The target is a bacterial DUF968 domain-containing protein.

Target sequence: MTKAEREHLSRVVALGCIVCRQLGHGETPAELHHVRSGRGIAQRADNFSVIPLCHQHHRNGGHGVAIHAGRQTWEQIFGAELELLQTNLELGGSA

Starting binder sequence: SREAMRAYREMRIIFGQALYFDASPEIIEAIAEFLQAVKGMSLEEFEERFNKLVDKLLSIGSPEFREFILENKERIKEAGRKVLEELQ

Co-folded model of the target and the binder:
Amino acid sequence: MTKAEREHLSRVVALGCIVCRQLGHGETPAELHHVRSGRGIAQRADNFSVIPLCHQHHRNGGHGVAIHAGRQTWEQIFGAELELLQTNLELGGSA
Amino acid sequence: SREAMRAYREMRIIFGQALYFDASPEIIEAIAEFLQAVKGMSLEEFEERFNKLVDKLLSIGSPEFREFILENKERIKEAGRKVLEELQ
């Protein structure tokens, strides 16, 4: 892993869960979720295409609450992965 | 249009906030289905289907969820109307 990738992942985690922040619930400790949308057959994990999700919205919250429990329904309510990736980059980067 | 996208996002966020109070599968399914369909509705269809959605949510939601929906109903309705007006 490159220095740039490590620094990026650290900044992403520090922002807290993008879903909780979007909903106005404050900063919730986050895990890293690698975006799967737009991934081709030959593509490896991309450490710049990550969004921060709390445990509830990542894995534990059940259908429609955790992305791993049903991405399609989750995206309909909370936003597409690529939309949230763009929003998170805007929050984490300097203009 | 950017205005339509902002209005749609506002409506989605308010529904997402409501799930803090009640995230039962029936509520989730009703909201997700409505959000998926809204961009294809006429204004007349939106008014009818929005009222039916609210009635359903008020009938099955927890007390706190129902109160949140009632407090925000007009905001959600206005956001949805704006989506459709901007898509015209």

Every structure and binding outcome described here is a computational prediction, not a measurement.

## Variant 1

Arg12Lys/Ala32Val/Leu35Ile in the binder gives a large predicted loss against the starting design, our first reference. In that design, Arg12 on helix 1 lies against target Ile77 and Phe78 and forms a salt bridge with target Glu83. On helix 2, Ala32 and Leu35 both touch target Gln76, and Ala32 also meets target Ile77. The variant cannot be placed reliably on the target. Lysine's shorter reach or the two β-branched side chains could spoil the fit, but their effects cannot be separated.

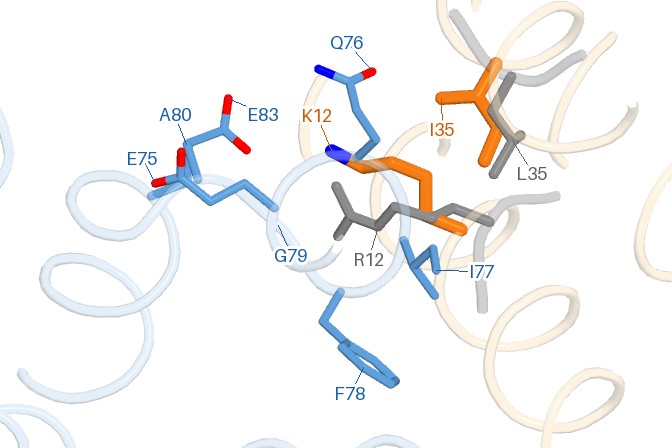
Arg12Lys and Leu35Ile near target Gln76, Ile77, Phe78 and Glu83, with old side chains gray, new ones orange and target residues blue. Here and below, any dashes link polar atoms that lie close in one sampled model; the text counts only contacts that most of the models share.

## Variant 2

Ile13Ala/Ile28Met/Ala32Ile is computed to be strongly unfavorable. In the reference, Ile13 on helix 1 rests on target Gln22, and Ile28 on helix 2 meets the target loop at His63 and Gly64. No dependable complex emerges. One plausible cause is that isoleucine is too bulky for the space Ala32 occupies against the target helix.

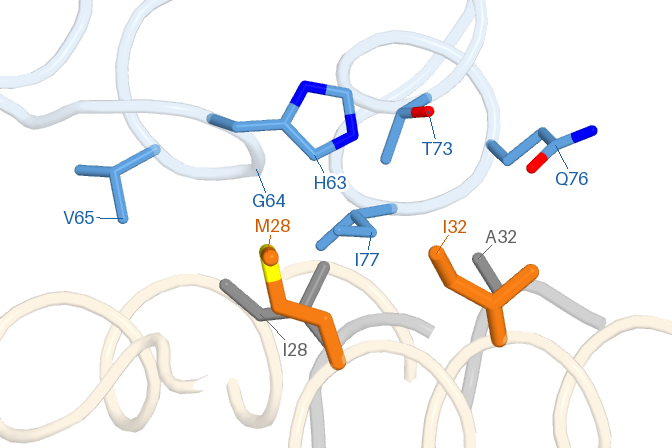
Ile28Met and Ala32Ile beside target His63, Gly64, Gln76 and Ile77.

## Variant 3

Ala32Gly/Leu35Phe makes a much poorer predicted binder. Both original residues touch target Gln76, and the new binding geometry is uncertain. Glycine removes a packing methyl group and tends to loosen helices, while phenylalanine adds a rigid ring, so either might unsettle helix 2.

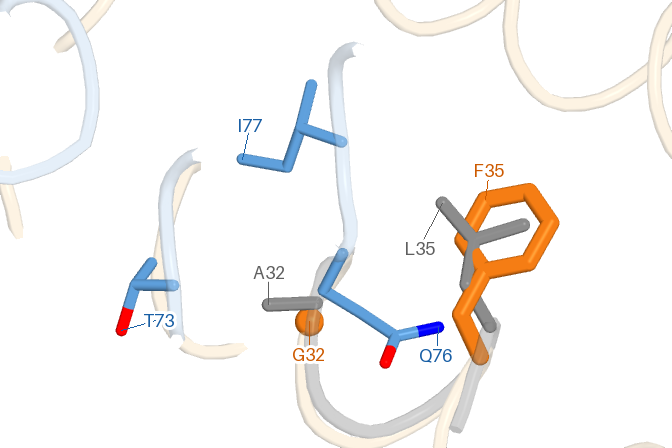
Ala32Gly and Leu35Phe laid onto the reference pose, near target Thr73, Gln76 and Ile77.

## Variant 4

With Arg9Ala/Gln17Glu, both on helix 1, predicted affinity decreases sharply. Arg9 only grazes target Gln22 and Glu83, but Gln17 lies against target Leu23 and hydrogen-bonds to its backbone. The variant has no trustworthy placement. Glutamate cannot donate a hydrogen bond as an amide can, and removing a positive charge near target Glu83 may add to the cost.

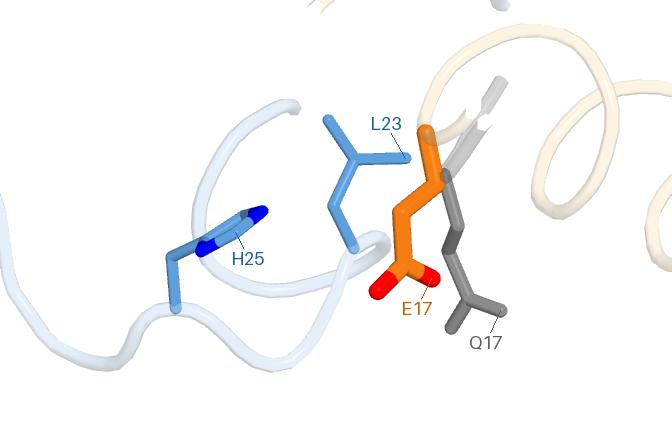
Gln17Glu next to target Leu23 and His25.

## Variant 5

Arg9Ile/Gly16Asp is predicted to diminish binding greatly. Gly16 on helix 1 sits just within reach of target Leu23, Ile77 and Phe78. There is no reliable complex to inspect, but aspartate would probably push a charge into this hydrophobic patch, while position 9 again loses its positive charge.

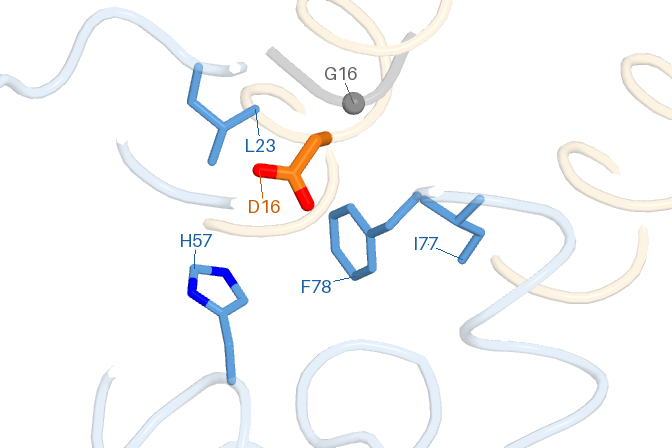
Gly16Asp among target Leu23, His57, Ile77 and Phe78.

## Variant 6

Arg9Gln/Leu19Met brings a predicted loss, milder than those before. Gln9 gains a hydrogen bond to target Gln22, and Met19 on helix 1 keeps leucine's contact with target Ile77, but the binder's Arg12 no longer rests on target Phe78. An added hydrogen bond does not guarantee a better design.

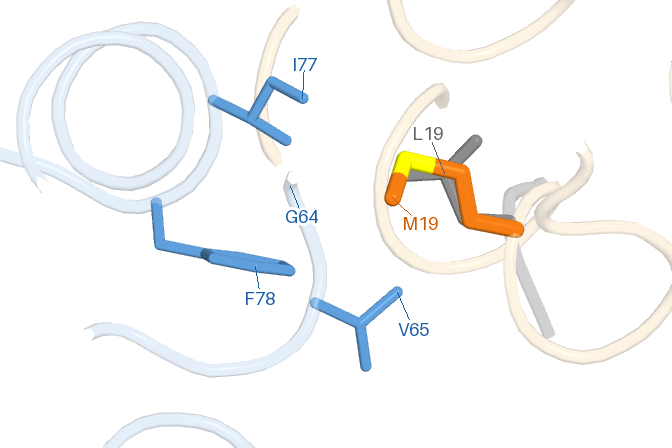
Leu19Met near target Gly64, Val65, Ile77 and Phe78.

## Variant 7

For Arg9Leu/Arg12Lys/Leu19Val, the predicted loss is large. The variant finds no convincing position on the target. It gives up both arginines near target Glu83 and shortens the side chain that meets target Ile77, so charge pairing and packing may suffer together.

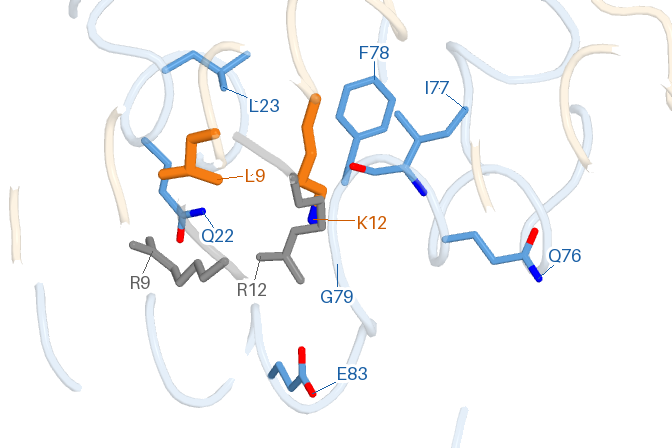
Arg9Leu and Arg12Lys near target Gln22, Ile77, Phe78 and Glu83.

## Variant 8

Arg12Ser/Leu19Gln/Ile28Met is a far poorer predicted binder. Its contacts cannot be assigned reliably. Serine is probably too short to replace arginine's packing and salt bridge, and glutamine puts a polar group where leucine met target Ile77. Methionine may also fit poorly against the target's His63 loop.

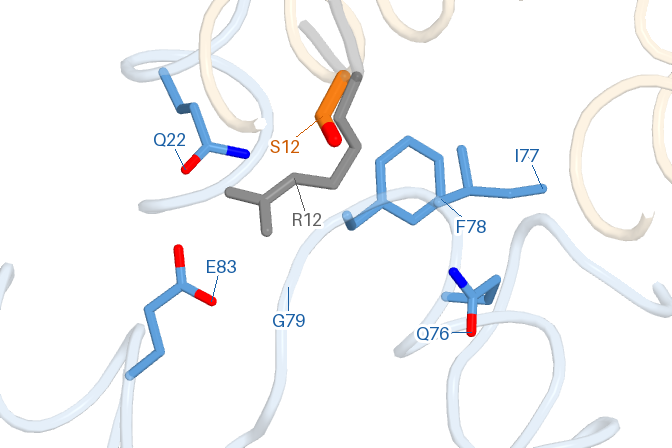
Arg12Ser laid onto the reference pose, with target Ile77, Phe78 and Glu83.

## Variant 9

Gln36Lys/Glu48Lys yields a predicted gain. Lys36 on helix 2 lies against target Gln76 just as glutamine did, and position 48 on helix 3 makes no stable target contact in either form. These contacts do not explain the gain, though the more positive net charge might contribute. Both substitutions are carried into the new reference.

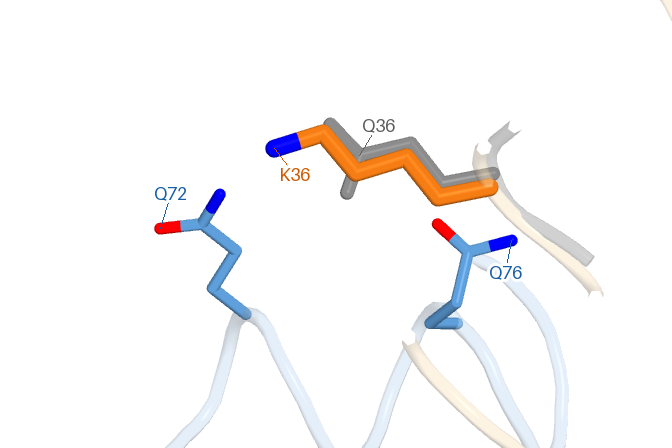
Gln36Lys beside target Gln72 and Gln76.

## Variant 10

Arg12Met/Glu29Asp/Ala32Ile is computed to be highly unfavorable. In the new reference, Arg12 spans target Ile77, Phe78 and Gly79 while pairing with target Glu83, and Glu29 on helix 2 hydrogen-bonds to target His63. No clear binding mode survives. Methionine cannot form the salt bridge, aspartate may fall short of the histidine, and isoleucine again risks crowding position 32.

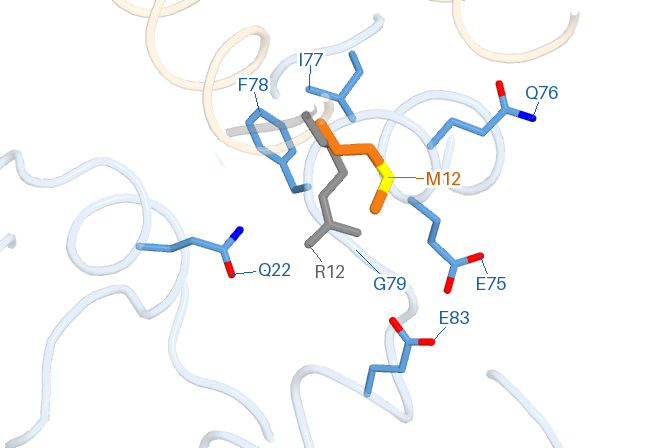
Arg12Met near target Ile77, Phe78, Gly79 and Glu83.

## Variant 11

Lys48Glu/Leu58Ala leaves predicted binding about the same, and the reference stays. Neither helix 3 position engages the target steadily, before or after. Restoring Glu48 at no apparent cost hints that Lys36 mattered more in variant 9, although the accompanying Leu58Ala prevents a clean comparison.

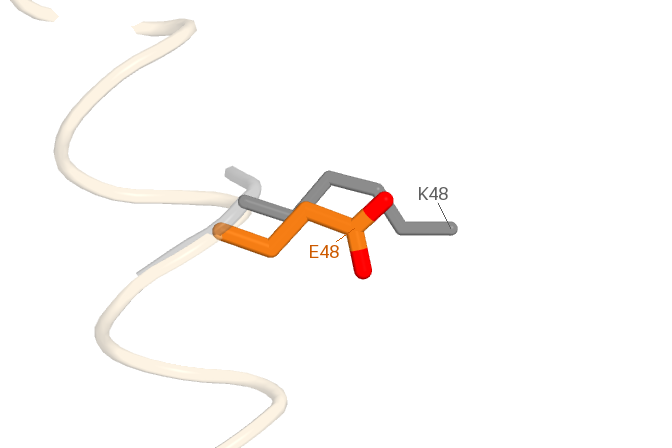
Lys48Glu, with no target residue close enough to be drawn.

## Variant 12

Tyr8Trp/Leu35Gln causes a steep decrease in predicted affinity. Tyr8 on helix 1 hydrogen-bonds to target Gln76, whereas tryptophan, which lacks the hydroxyl, makes no lasting contact. Gln35 trades leucine's packing for a hydrogen bond to the backbone of target Gln76. Elsewhere, Ala32 loses target Gln76 and Ile77, and Arg9 loses the hydrogen bond it makes to target Gln22 in this reference. The new polar contact apparently cannot make up for this wider disruption.

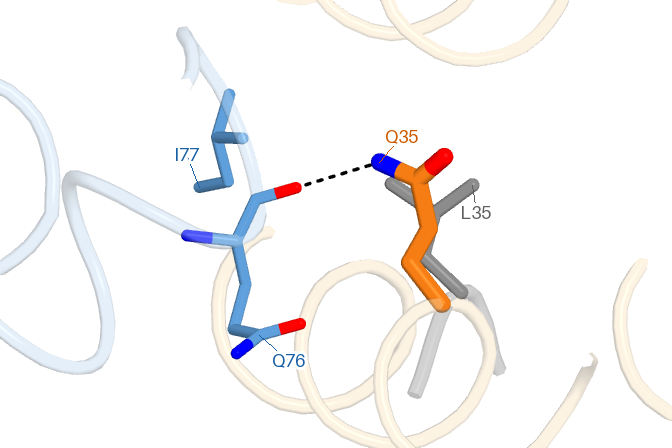
Leu35Gln beside target Gln76 and Ile77.

## Variant 13

Arg12Leu/Glu29Leu is predicted to diminish binding severely. The modelled complex is too uncertain to read, but leucine side chains can supply neither the salt bridge to target Glu83 nor the hydrogen bond to target His63. Hydrophobic bulk alone seems insufficient at one or both positions.

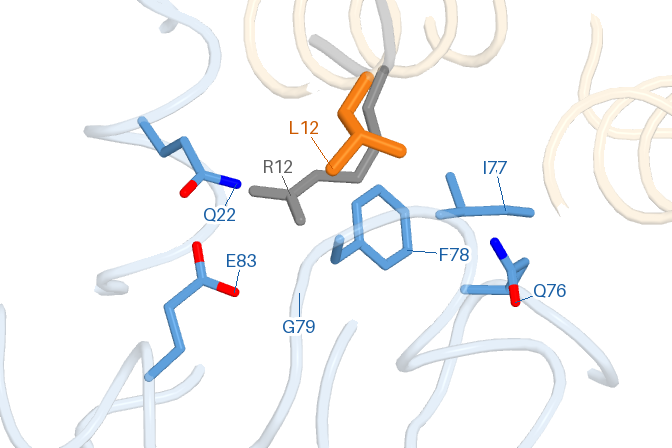
Arg12Leu laid onto the reference pose, near target Ile77, Phe78 and Glu83.

## Variant 14

With Arg9Lys/Ile28Val, predicted affinity increases. Lys9 gives up arginine's hydrogen bond to target Gln22 but keeps a positive charge at the fringe of target Glu83. Val28 touches target His63 where the reference's isoleucine touched target Gly64, and the binder's Glu29 now also packs against that histidine. The smaller side chain may let helix 2 settle against the loop, though neither substitution is tested alone. Both enter the reference.

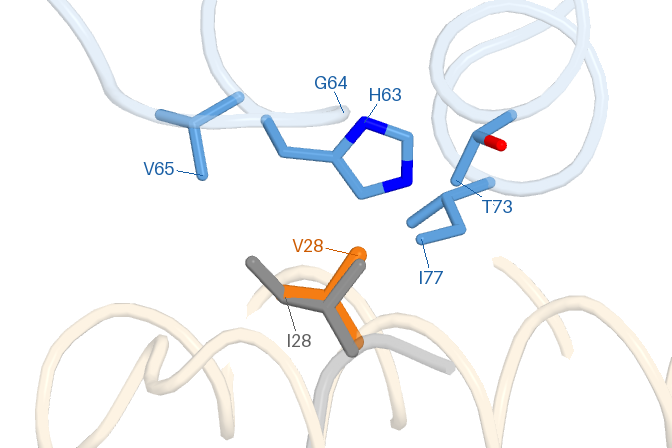
Ile28Val near target His63, Gly64 and Val65.

## Variant 15

Gln17Tyr/Tyr20Asp produces a large predicted loss. Tyr17 contacts target Leu23 and His25 but lacks glutamine's hydrogen bond to the target backbone. One turn along helix 1, Asp20 hydrogen-bonds to target His25 in place of tyrosine's packing, and Glu29 loses its packing on target His63. The amide at 17 and the ring at 20 appear to be the better-matched pair.

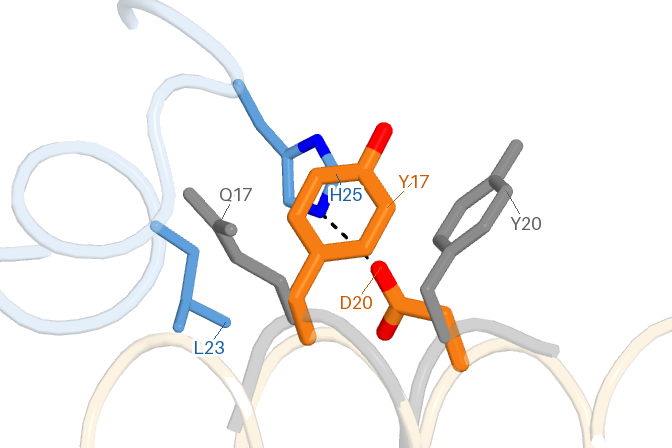
Gln17Tyr and Tyr20Asp beside target Leu23 and His25.

## Variant 16

Lys9Ile/Leu35Val is a much poorer predicted binder. Leu35 covers target Gln76 and Ile77 in the reference, while the variant has no well-defined placement. Valine is shorter and less suited to a helix, and isoleucine removes the charge near target Glu83, so either could be responsible.

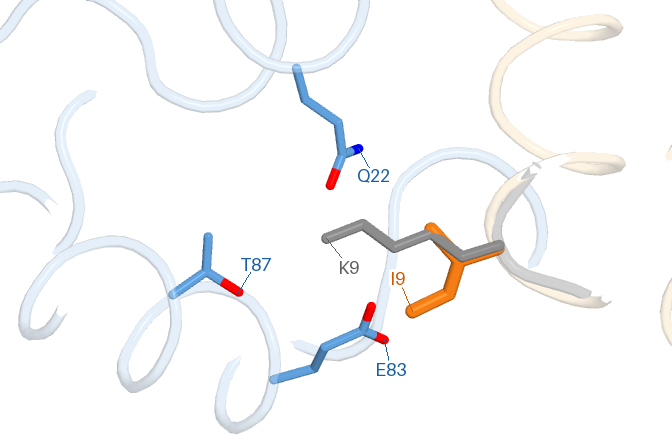
Lys9Ile laid onto the reference pose, with target Gln22, Glu83 and Thr87.

## Variant 17

Ile13Asn/Phe21Tyr/Glu64Lys is computed to be favorable. Asn13 rests on target Leu23, whereas isoleucine met target Gln22. Binder positions 21 (helix 1) and 64 (helix 4) have no persistent target contact before or after. Elsewhere, Lys9 gains a salt bridge to target Glu83 and Tyr20 extends its packing to target Cys20 and Leu23, although Arg12 loses target Phe78. This suggests a small reseating of helix 1, which cannot be credited to any single substitution. All three are carried forward.

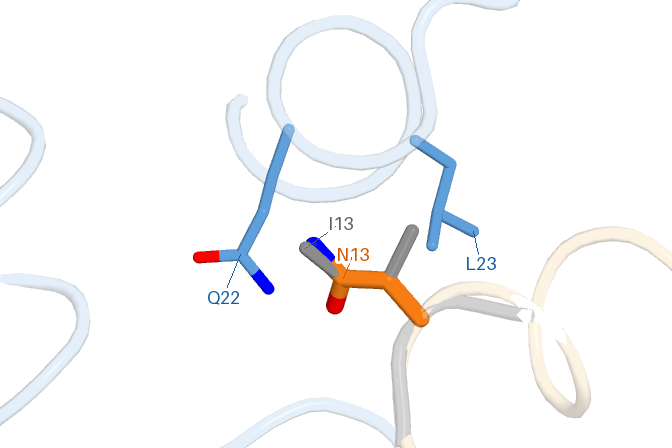
Ile13Asn next to target Gln22 and Leu23.

## Variant 18

Asn13Tyr/Gly16Asp leads to a major predicted loss. Both positions lie near target Leu23 in the reference, and the variant yields no credible complex. Tyrosine may crowd the site. Asp16 also appeared in variant 5, which strengthens the suspicion that the hydrophobic patch tolerates its charge or size poorly.

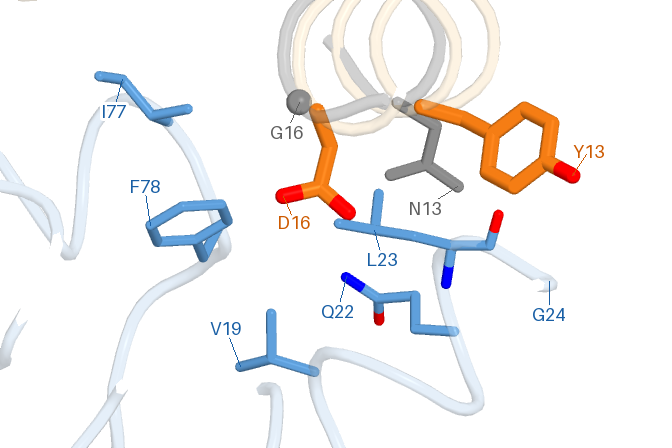
Asn13Tyr and Gly16Asp laid onto the reference pose, near target Gln22, Leu23, Ile77 and Phe78.

## Variant 19

Gln17Met/Tyr20Ser is predicted to diminish binding. Met17 still touches target Leu23 but loses the hydrogen bond to its backbone. Ser20 hydrogen-bonds to target His25, whereas tyrosine lay across target Cys20, Leu23, His25 and His57. Asn13 and Glu29 also lose their packing on target Leu23 and His63, respectively. As in variant 15, a small polar residue seems a poor exchange for the ring, though position 17 changes both times.

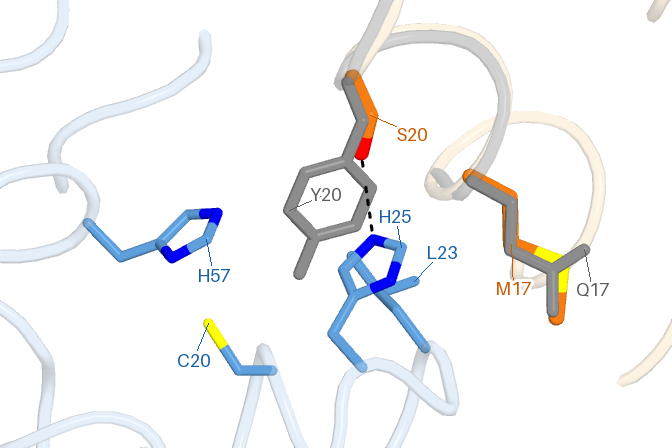
Gln17Met and Tyr20Ser with target Cys20, Leu23, His25 and His57.

## What the predictions favor

The best design is variant 17, which carries Arg9Lys/Ile13Asn/Phe21Tyr/Ile28Val/Gln36Lys/Glu48Lys/Glu64Lys. It is a far better predicted binder than the starting design, and its interface is modelled with confidence.

Final binder sequence: SREAMRAYKEMRNIFGQALYYDASPEIVEAIAEFLKAVKGMSLEEFEKRFNKLVDKLLSIGSPKFREFILENKERIKEAGRKVLEELQ

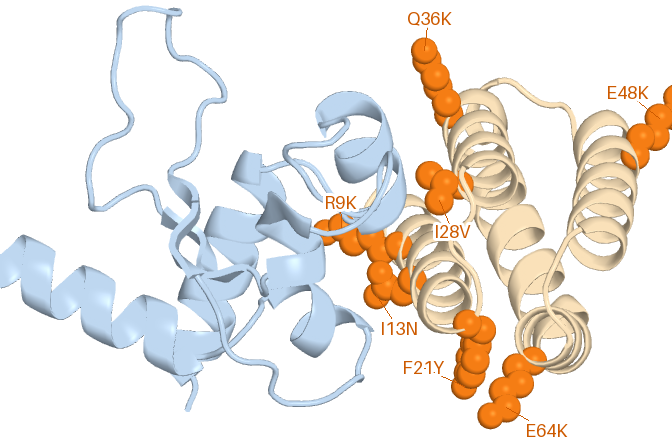
The whole final complex, with the target pale blue, the binder pale orange and the side chains that differ from the start as orange spheres.

Binder helices 1 and 2 carry the interface. Because substitutions always came in groups, the preferences at single positions are inferences.

On helix 1, the predictions favor Arg12, which combines packing on target Ile77 with a salt bridge to target Glu83, and a second positive side chain at position 9. Tyr8 and Gln17 supply hydrogen bonds to target Gln76 and the backbone of target Leu23, respectively. Leu19 offers a hydrophobic surface to target Ile77, and the ring of Tyr20 covers the patch around target His25. The modestly sized Asn13 and the minimal Gly16 suit the space beside target Leu23.

On helix 2, they favor a compact hydrophobic residue at 28 and glutamate at 29 against the target's His63 loop. Alanine at 32 and leucine at 35 fit against target Gln76 and Ile77, with lysine at 36 alongside.

The changes to avoid are those that recur in predicted losses: replacing Arg12, Leu19, Glu29 or Leu35, neutralizing position 9, putting aspartate at 16 or methionine at 28, enlarging Ala32, and giving up the Gln17 amide together with the Tyr20 ring.